# Mutating a minibinder against acylphosphatase

The target is an acylphosphatase from the Drosophila willistoni subgroup. The site comprises a helix, the neighboring strand and nearby loop residues, and the binder has 78 residues.

Target sequence: MGIPDIRQLITLEFEVFGHVQGLNFTKDTRERCTKLGITGWVKNSKQGTIVGKMQGPKEEVEKMVTWISSEGPPGCQIDRCDLRCQSNLNRLDYKDFAIRF

Starting binder: SPVIRIDPIGMLAENLSLEELREAVRSLPAFERAIRRAARRAGLEPFMPLDLISPGRKERYRERLRRYVEREEARRRQ

Modelled complex:
Amino acid sequence: MGIPDIRQLITLEFEVFGHVQGLNFTKDTRERCTKLGITGWVKNSKQGTIVGKMQGPKEEVEKMVTWISSEGPPGCQIDRCDLRCQSNLNRLDYKDFAIRF
Amino acid sequence: SPVIRIDPIGMLAENLSLEELREAVRSLPAFERAIRRAARRAGLEPFMPLDLISPGRKERYRERLRRYVEREEARRRQ
Repeated sequence: MGIPDIRQLITLEFEVFGHVQGLNFTKDTRERCTKLGITGWVKNSKQGTIVGKMQGPKEEVEKMVTWISSEGPPGCQIDRCDLRCQSNLNRLDYKDFAIRF
Repeated sequence: SPVIRIDPIGMLAENLSLEELREAVRSLPAFERAIRRAARRAGLEPFMPLDLISPGRKERYRERLRRYVEREEARRRQ
């Protein structure tokens, strides 16, 4: 029997710039976030970027930030990723991770 | 509101000297060391776990860095 492991939850908003739309970015983001236990949403913006919000254990959200900022789906070119409103979180605001339109 | 900007080439260029950038383009291991150093200096280390980036993507970033270094060297000779 061990001490309960209470992982720190974080929340952040992101925007990914580059050639990033039309390449399954939102679908891949949803799939990866779901597997990592991250909740929130992602969408294609009118400005041609990928925007969204992630909430979950800090370590898992950080893994996801690496992917959206530096890897992405095949065929994309990521020029930069902006993170906003990063803070600690006491409870998740979303039940799942969804694609918005 | 505050923005954390993750731009791998810009991060390298802003946080490494030209000499360090020249070393980074020589090999993939040197590039990986350079990314870790620049990420540490920029406070972005948690967002740059290099084991999560494919070798093909790393090679593309290294080639983009090589071109940046070539342009910067040409500019300084003027």

All structures and changes in binding here are predictions, not measurements. Each design is made from the baseline, the best design so far, and compared with it.

At the start, binder Ile4 and Ile6 pair through their backbones with target Leu83 and Cys81. A binder loop running from Pro46 to Ser54 lies across the target helix, and Arg57 and Tyr61, on the binder's fourth helix, reach that helix's end.

## The loop and the strand's edge

Glutamate in place of binder Leu52 gives weaker predicted binding. The loop leucine rests against target Lys63. Glutamate keeps that contact and adds Thr66 but forms no salt bridge, so it may bring a charge to the interface without adequate compensation.

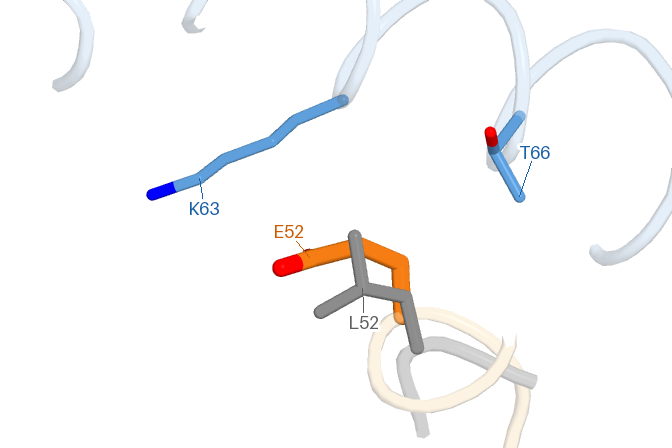
Glutamate in place of Leu52 near target Lys63 and Thr66, with the old side chain gray, the new one orange and target residues blue. Here and below, any dashes link polar atoms that lie close in one sampled model; the text follows the consensus of the predictions, so the two can differ.

With glycine in place of Asp7, just past the binder's strand, the design scores far below the baseline. Aspartate only grazes target Asp79 and Arg80, yet without it the complex cannot be placed reliably. Glycine's flexibility may loosen the end of the strand.

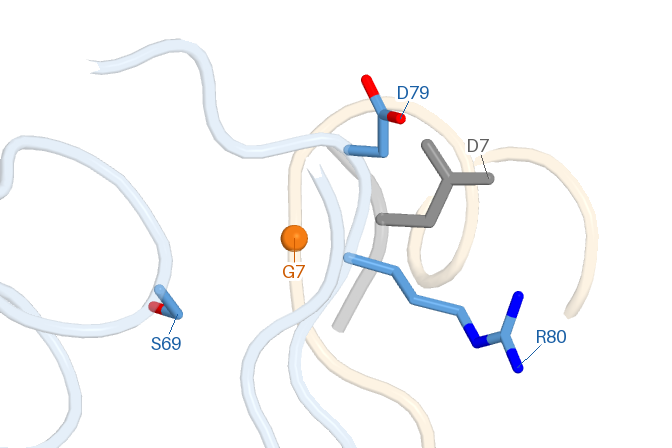
Glycine in place of Asp7, with target Ser69, Asp79 and Arg80.

Tryptophan in place of Asp7, leucine in place of Phe47 and serine in place of Ile53 are together strongly disfavored by the calculation. No dependable binding arrangement emerges. In the baseline, Phe47 covers target Glu62, Val65 and Leu83, and Ile53 covers Thr66 and Ser70. Shrinking both plausibly removes nonpolar packing, but the mutations cannot be judged separately.

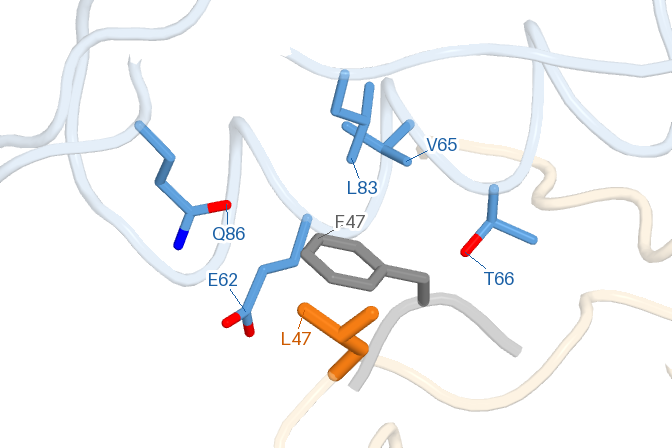
Leucine in place of Phe47, overlaid on the baseline pose, with target Glu62, Val65, Thr66, Leu83 and Gln86.

## Along the target helix and strand

A design with isoleucine in place of Pro8, glutamine in place of Leu52 and histidine in place of Tyr61 scores above the baseline and replaces it. Ile8, in the binder's first helix, settles against target Ser70, which proline only brushed. Gln52 trades Lys63 for Thr66. His61 keeps the hydrogen bond to the Ser70 backbone while giving up tyrosine's packing there. The credit belongs to the set.

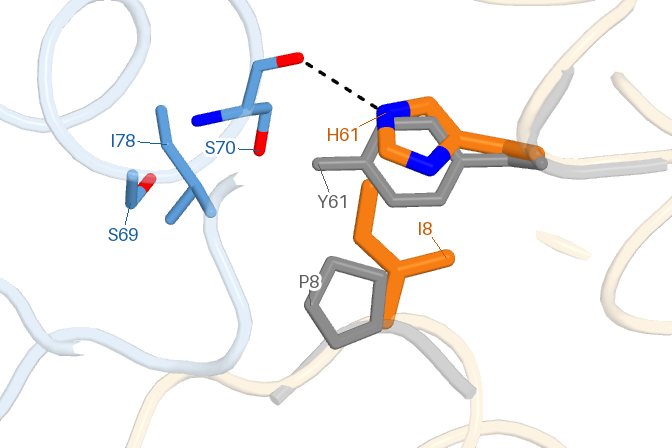
Histidine in place of Tyr61 and isoleucine in place of Pro8, with target Ser69, Ser70 and Ile78.

Predicted binding is much weaker with methionine in place of Ile6. This strand residue sits against target Ser69 and Leu83. Methionine retains the backbone pairing and extends its packing to Val65 and Cys81, but binder Ile8 loses Ser70. Isoleucine's rigid, branched shape may suit the strand better than a longer, flexible chain.

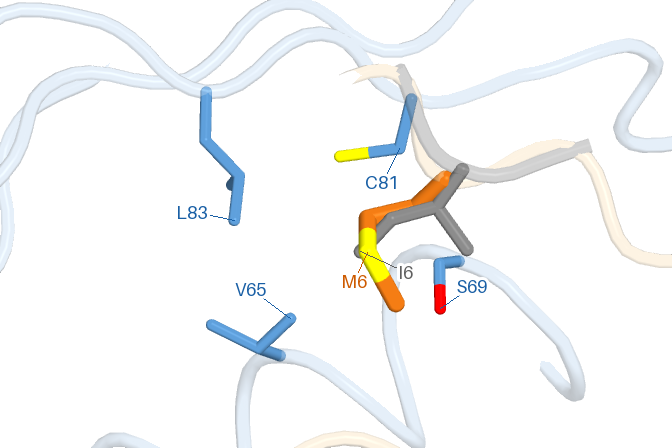
Methionine in place of Ile6, with target Val65, Ser69, Cys81 and Leu83.

Arginine in place of Pro46 is computed to be favorable and is carried forward. Both loop residues lie against target Glu62, but arginine adds a salt bridge, the likely source of the gain.

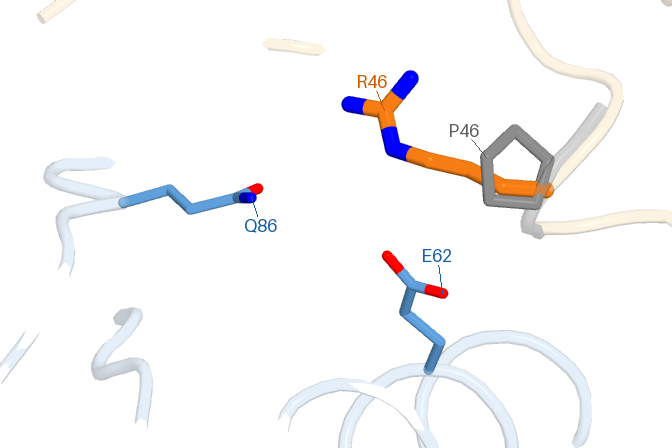
Arginine in place of Pro46, with target Glu62 and Gln86.

Arginine in place of Val3 scores below the baseline. Valine, just before the binder's strand, nestles against target Asp82 and Arg84. Arginine loses that packing and puts its positive charge near Arg84, where repulsion is likely.

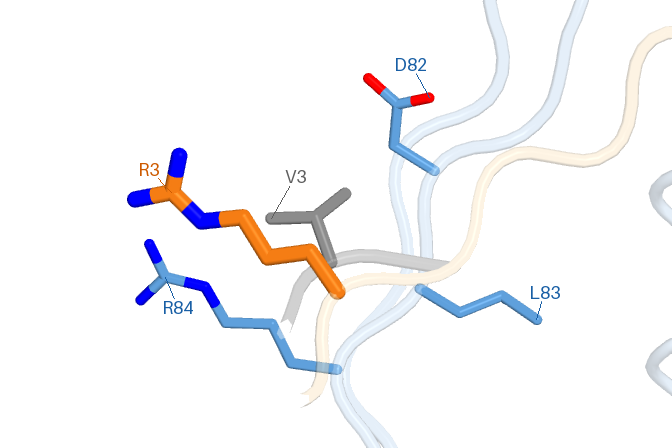
Arginine in place of Val3, with target Asp82, Leu83 and Arg84.

The calculation strongly disfavors glutamine in place of Ile6. The backbone bond to target Cys81 survives, and the side chain trades Ser69 for Val65. Binder Pro49 and Gln52 gain contacts on the target helix, but Ile4 loses its packing against Leu83 and Arg46 its salt bridge. A polar amide probably fits poorly beside Val65 and Leu83.

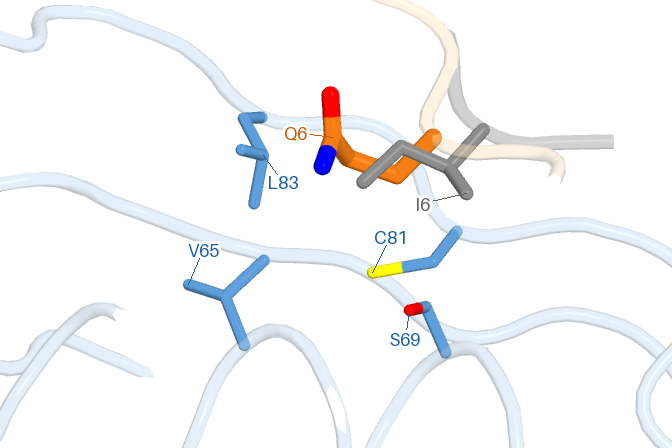
Glutamine in place of Ile6, with target Val65, Ser69, Cys81 and Leu83.

Tyrosine in place of Arg46 weakens predicted binding. The ring still touches target Glu62 but cannot form the salt bridge, and new contacts from binder Gln52 to Lys63 and Thr66 do not compensate. This supports charge as arginine's advantage.

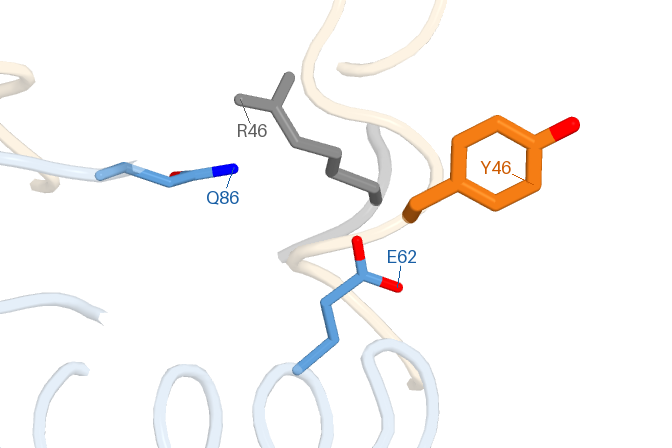
Tyrosine in place of Arg46, with target Glu62 and Gln86.

Methionine in place of Ile4, phenylalanine in place of Arg46 and glutamate in place of Met48 are jointly computed to be unfavorable. Met4 preserves the contacts with target Leu83, while Glu48 makes no lasting contact. The loop appears to slip: Phe46 takes over Phe47's contacts with Val65, Thr66 and Leu83. The salt bridge to Glu62 disappears, and binder Glu45 comes near that like charge while pairing with target Lys58. No mutation can be singled out.

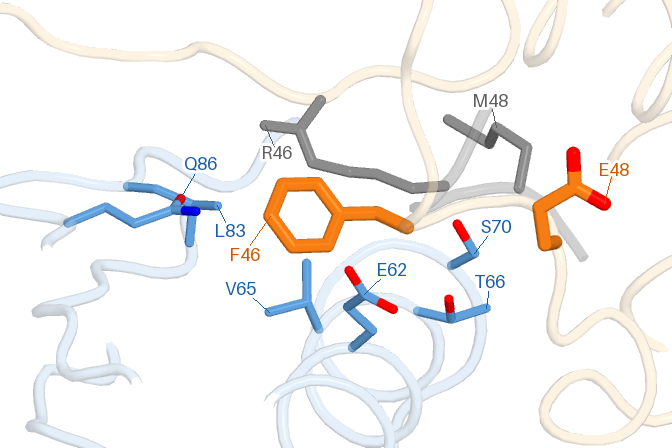
Phenylalanine in place of Arg46 and glutamate in place of Met48, with target Glu62, Val65, Thr66, Ser70, Leu83 and Gln86.

## The binder's fourth helix

Alanine in place of Arg57 makes predicted binding much stronger, and this design becomes the baseline. Arginine donates hydrogen bonds to the backbone of target Glu71, Pro73 and Cys76. Alanine gives these up and simply rests against Glu71, while binder Arg64 gains a salt bridge with target Asp79. The smaller side chain may let the helix seat better, outweighing the lost bonds.

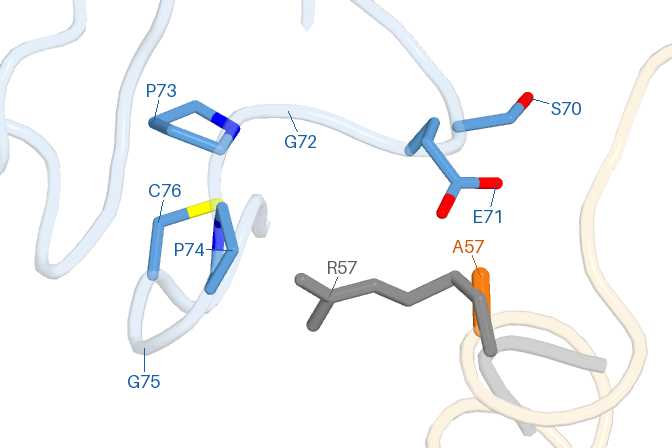
Alanine in place of Arg57, with target Ser70 through Cys76.

The design with leucine in place of Ile8, leucine in place of Met48 and glutamine in place of Ala57 scores below the baseline. Leu8 draws back from target Ser70, and Leu48 remains marginal. Gln57 restores hydrogen bonds to the Glu71 and Cys76 backbone, and binder Arg64 meets Gln77, but Ile6 loses Leu83. The result fits a preference for a small residue at 57 without isolating it.

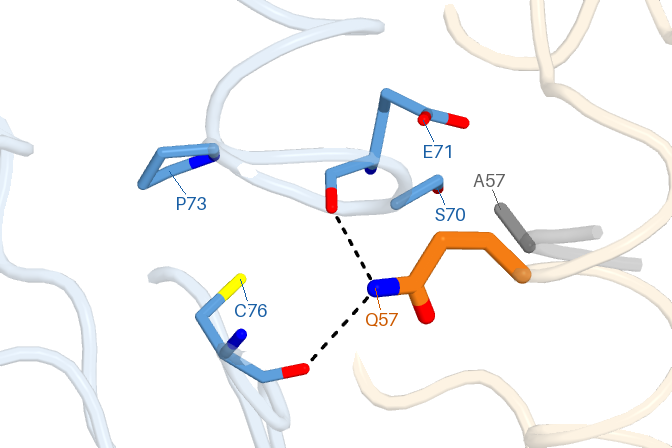
Glutamine in place of Ala57, with target Ser70, Glu71, Pro73 and Cys76.

Predicted binding is essentially unchanged by alanine in place of Glu59, and the baseline stays. Neither residue holds a contact with the target, and alanine suits a helix.

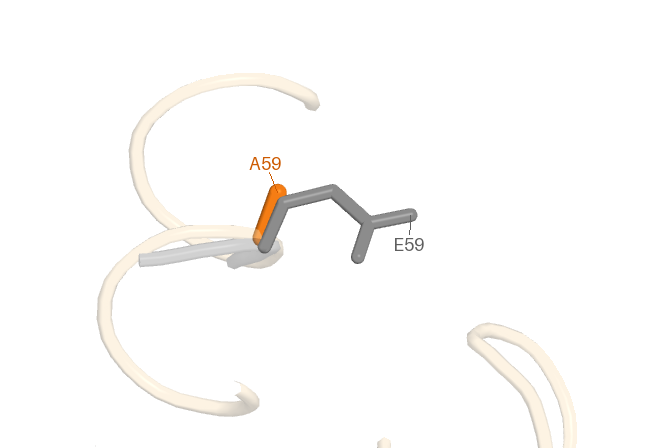
Alanine in place of Glu59, with no target residue close enough to draw.

## The strand, the loop and their surroundings

Glutamine in place of Asp7 is disfavored by the calculation. Both side chains lie against target Arg80, but the neighboring binder Ile6 loses Leu83. Together with the glycine result, this suggests that aspartate helps position the strand, perhaps aided by its negative charge near Arg80.

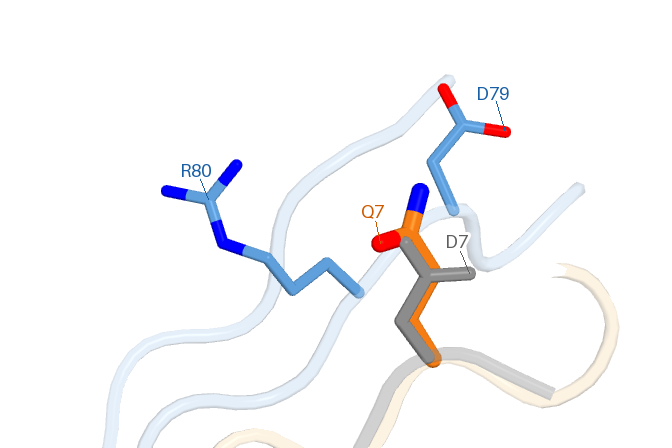
Glutamine in place of Asp7, with target Asp79 and Arg80.

Tryptophan in place of Met48 scores far below the baseline. Methionine skims target Thr66, and tryptophan merely skims Ser70. The larger changes lie elsewhere: although binder Arg64 gains Gln77, Ile8 leaves Ser70, Arg46 loses its packing against Glu62, and Phe47 loses its backbone hydrogen bond to Thr66. The bulky ring may distort the loop.

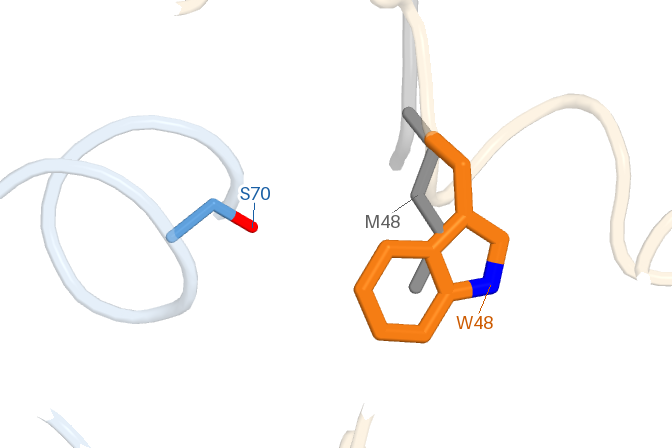
Tryptophan in place of Met48, with target Ser70.

With valine in place of Ile6, predicted binding is weaker. Valine keeps the Cys81 backbone bond and the Ser69 contact but no longer reaches target Leu83. It costs less than methionine or glutamine did on their baselines, perhaps because it retains isoleucine's branching.

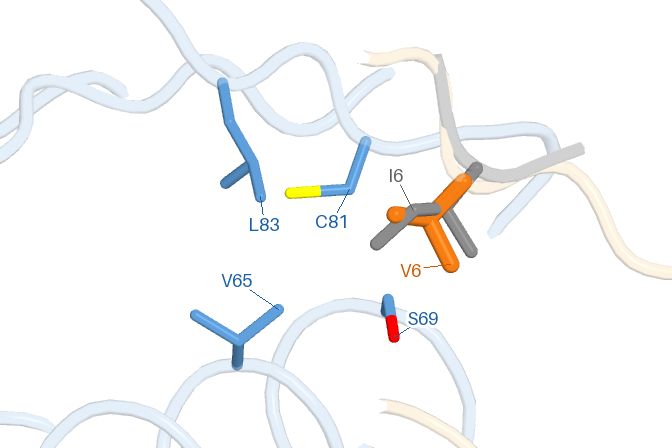
Valine in place of Ile6, with target Val65, Ser69, Cys81 and Leu83.

Lysine in place of Ile8 is computed to be strongly unfavorable. It stays against target Ser70 and adds a hydrogen bond, and binder Arg64 gains Gln77. However, Arg46 loses its packing against Glu62 and Phe47 its bond to Thr66. A long, charged side chain here may unsettle the loop.

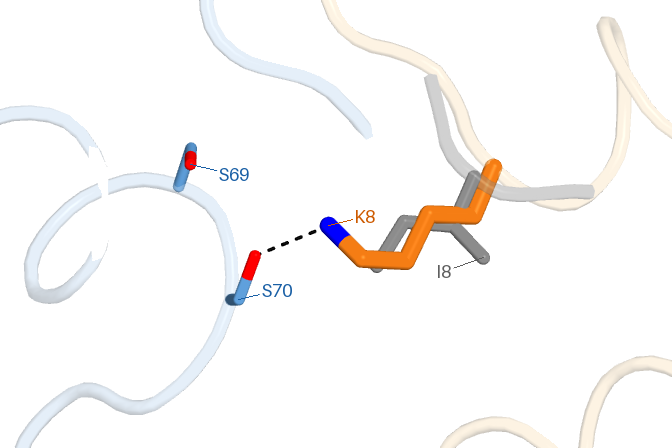
Lysine in place of Ile8, with target Ser69 and Ser70.

Glutamate in place of Ile6 gives far weaker predicted binding. The calculation no longer finds a reliable complex, so new contacts cannot be read. Burying a carboxylate where isoleucine meets target Ser69 and Leu83 would probably be costly.

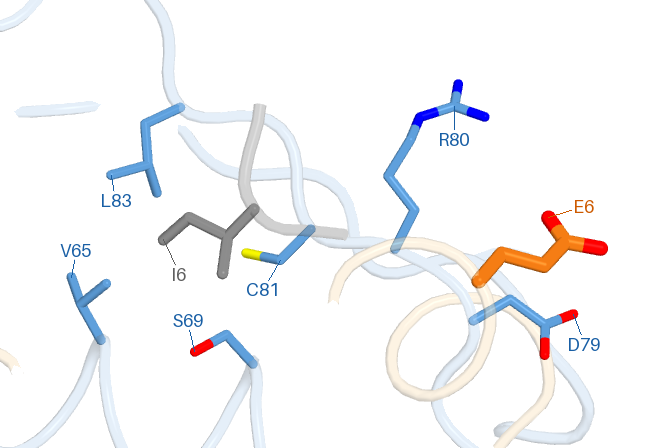
Glutamate in place of Ile6, overlaid on the baseline pose, with target Val65, Ser69, Asp79, Arg80, Cys81 and Leu83.

Tyrosine in place of Phe47 scores level with the baseline and is not carried forward. It keeps the ring against target Val65 and Leu83 and the backbone bond to Thr66. A new hydrogen bond to Gln86 may offset the lost Glu62 contact.

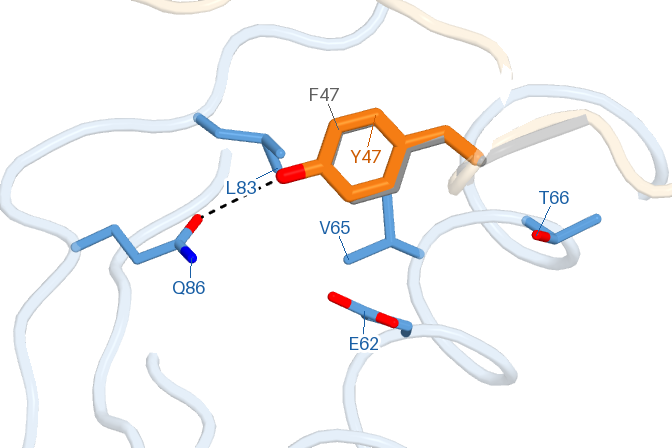
Tyrosine in place of Phe47, with target Glu62, Val65, Thr66, Leu83 and Gln86.

## The resulting interface

The best design carries Ile8, Arg46, Gln52, Ala57 and His61. It scores far above the starting binder, and its interface is predicted with confidence.

Final binder: SPVIRIDIIGMLAENLSLEELREAVRSLPAFERAIRRAARRAGLERFMPLDQISPGAKERHRERLRRYVEREEARRRQ

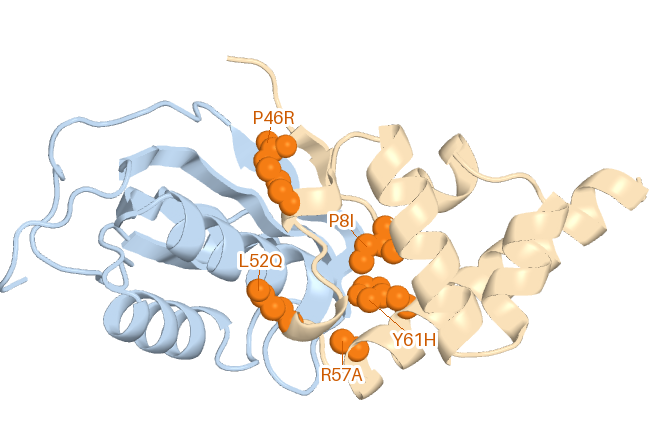
The whole final complex, with the target pale blue, the binder pale orange and side chains that differ from the start as orange spheres.

The predictions favor a binder that pairs its strand with target Cys81 and Leu83 and covers the adjoining helix. Binder position 6 prefers isoleucine to every replacement tried, whether longer, shorter, polar or charged. Around it, the calculation favors valine at 3, aspartate at 7 and isoleucine at 8. In the loop, it favors arginine at 46 opposite target Glu62 and accepts phenylalanine or tyrosine at 47 over Val65 and Leu83. On the fourth helix, it favors alanine at 57, with Arg64 reaching target Asp79. Binder Arg5, Ile53, Ser54 and His61 also engage the target, though none is tested alone.

The predictions argue against positive charge at binder positions 3 and 8, glycine at 7, tryptophan at 48 and glutamate at 52. Extra hydrogen bonds, as at 8 and 57, do not by themselves improve computed binding, and a side chain is best judged together with the contacts it costs elsewhere.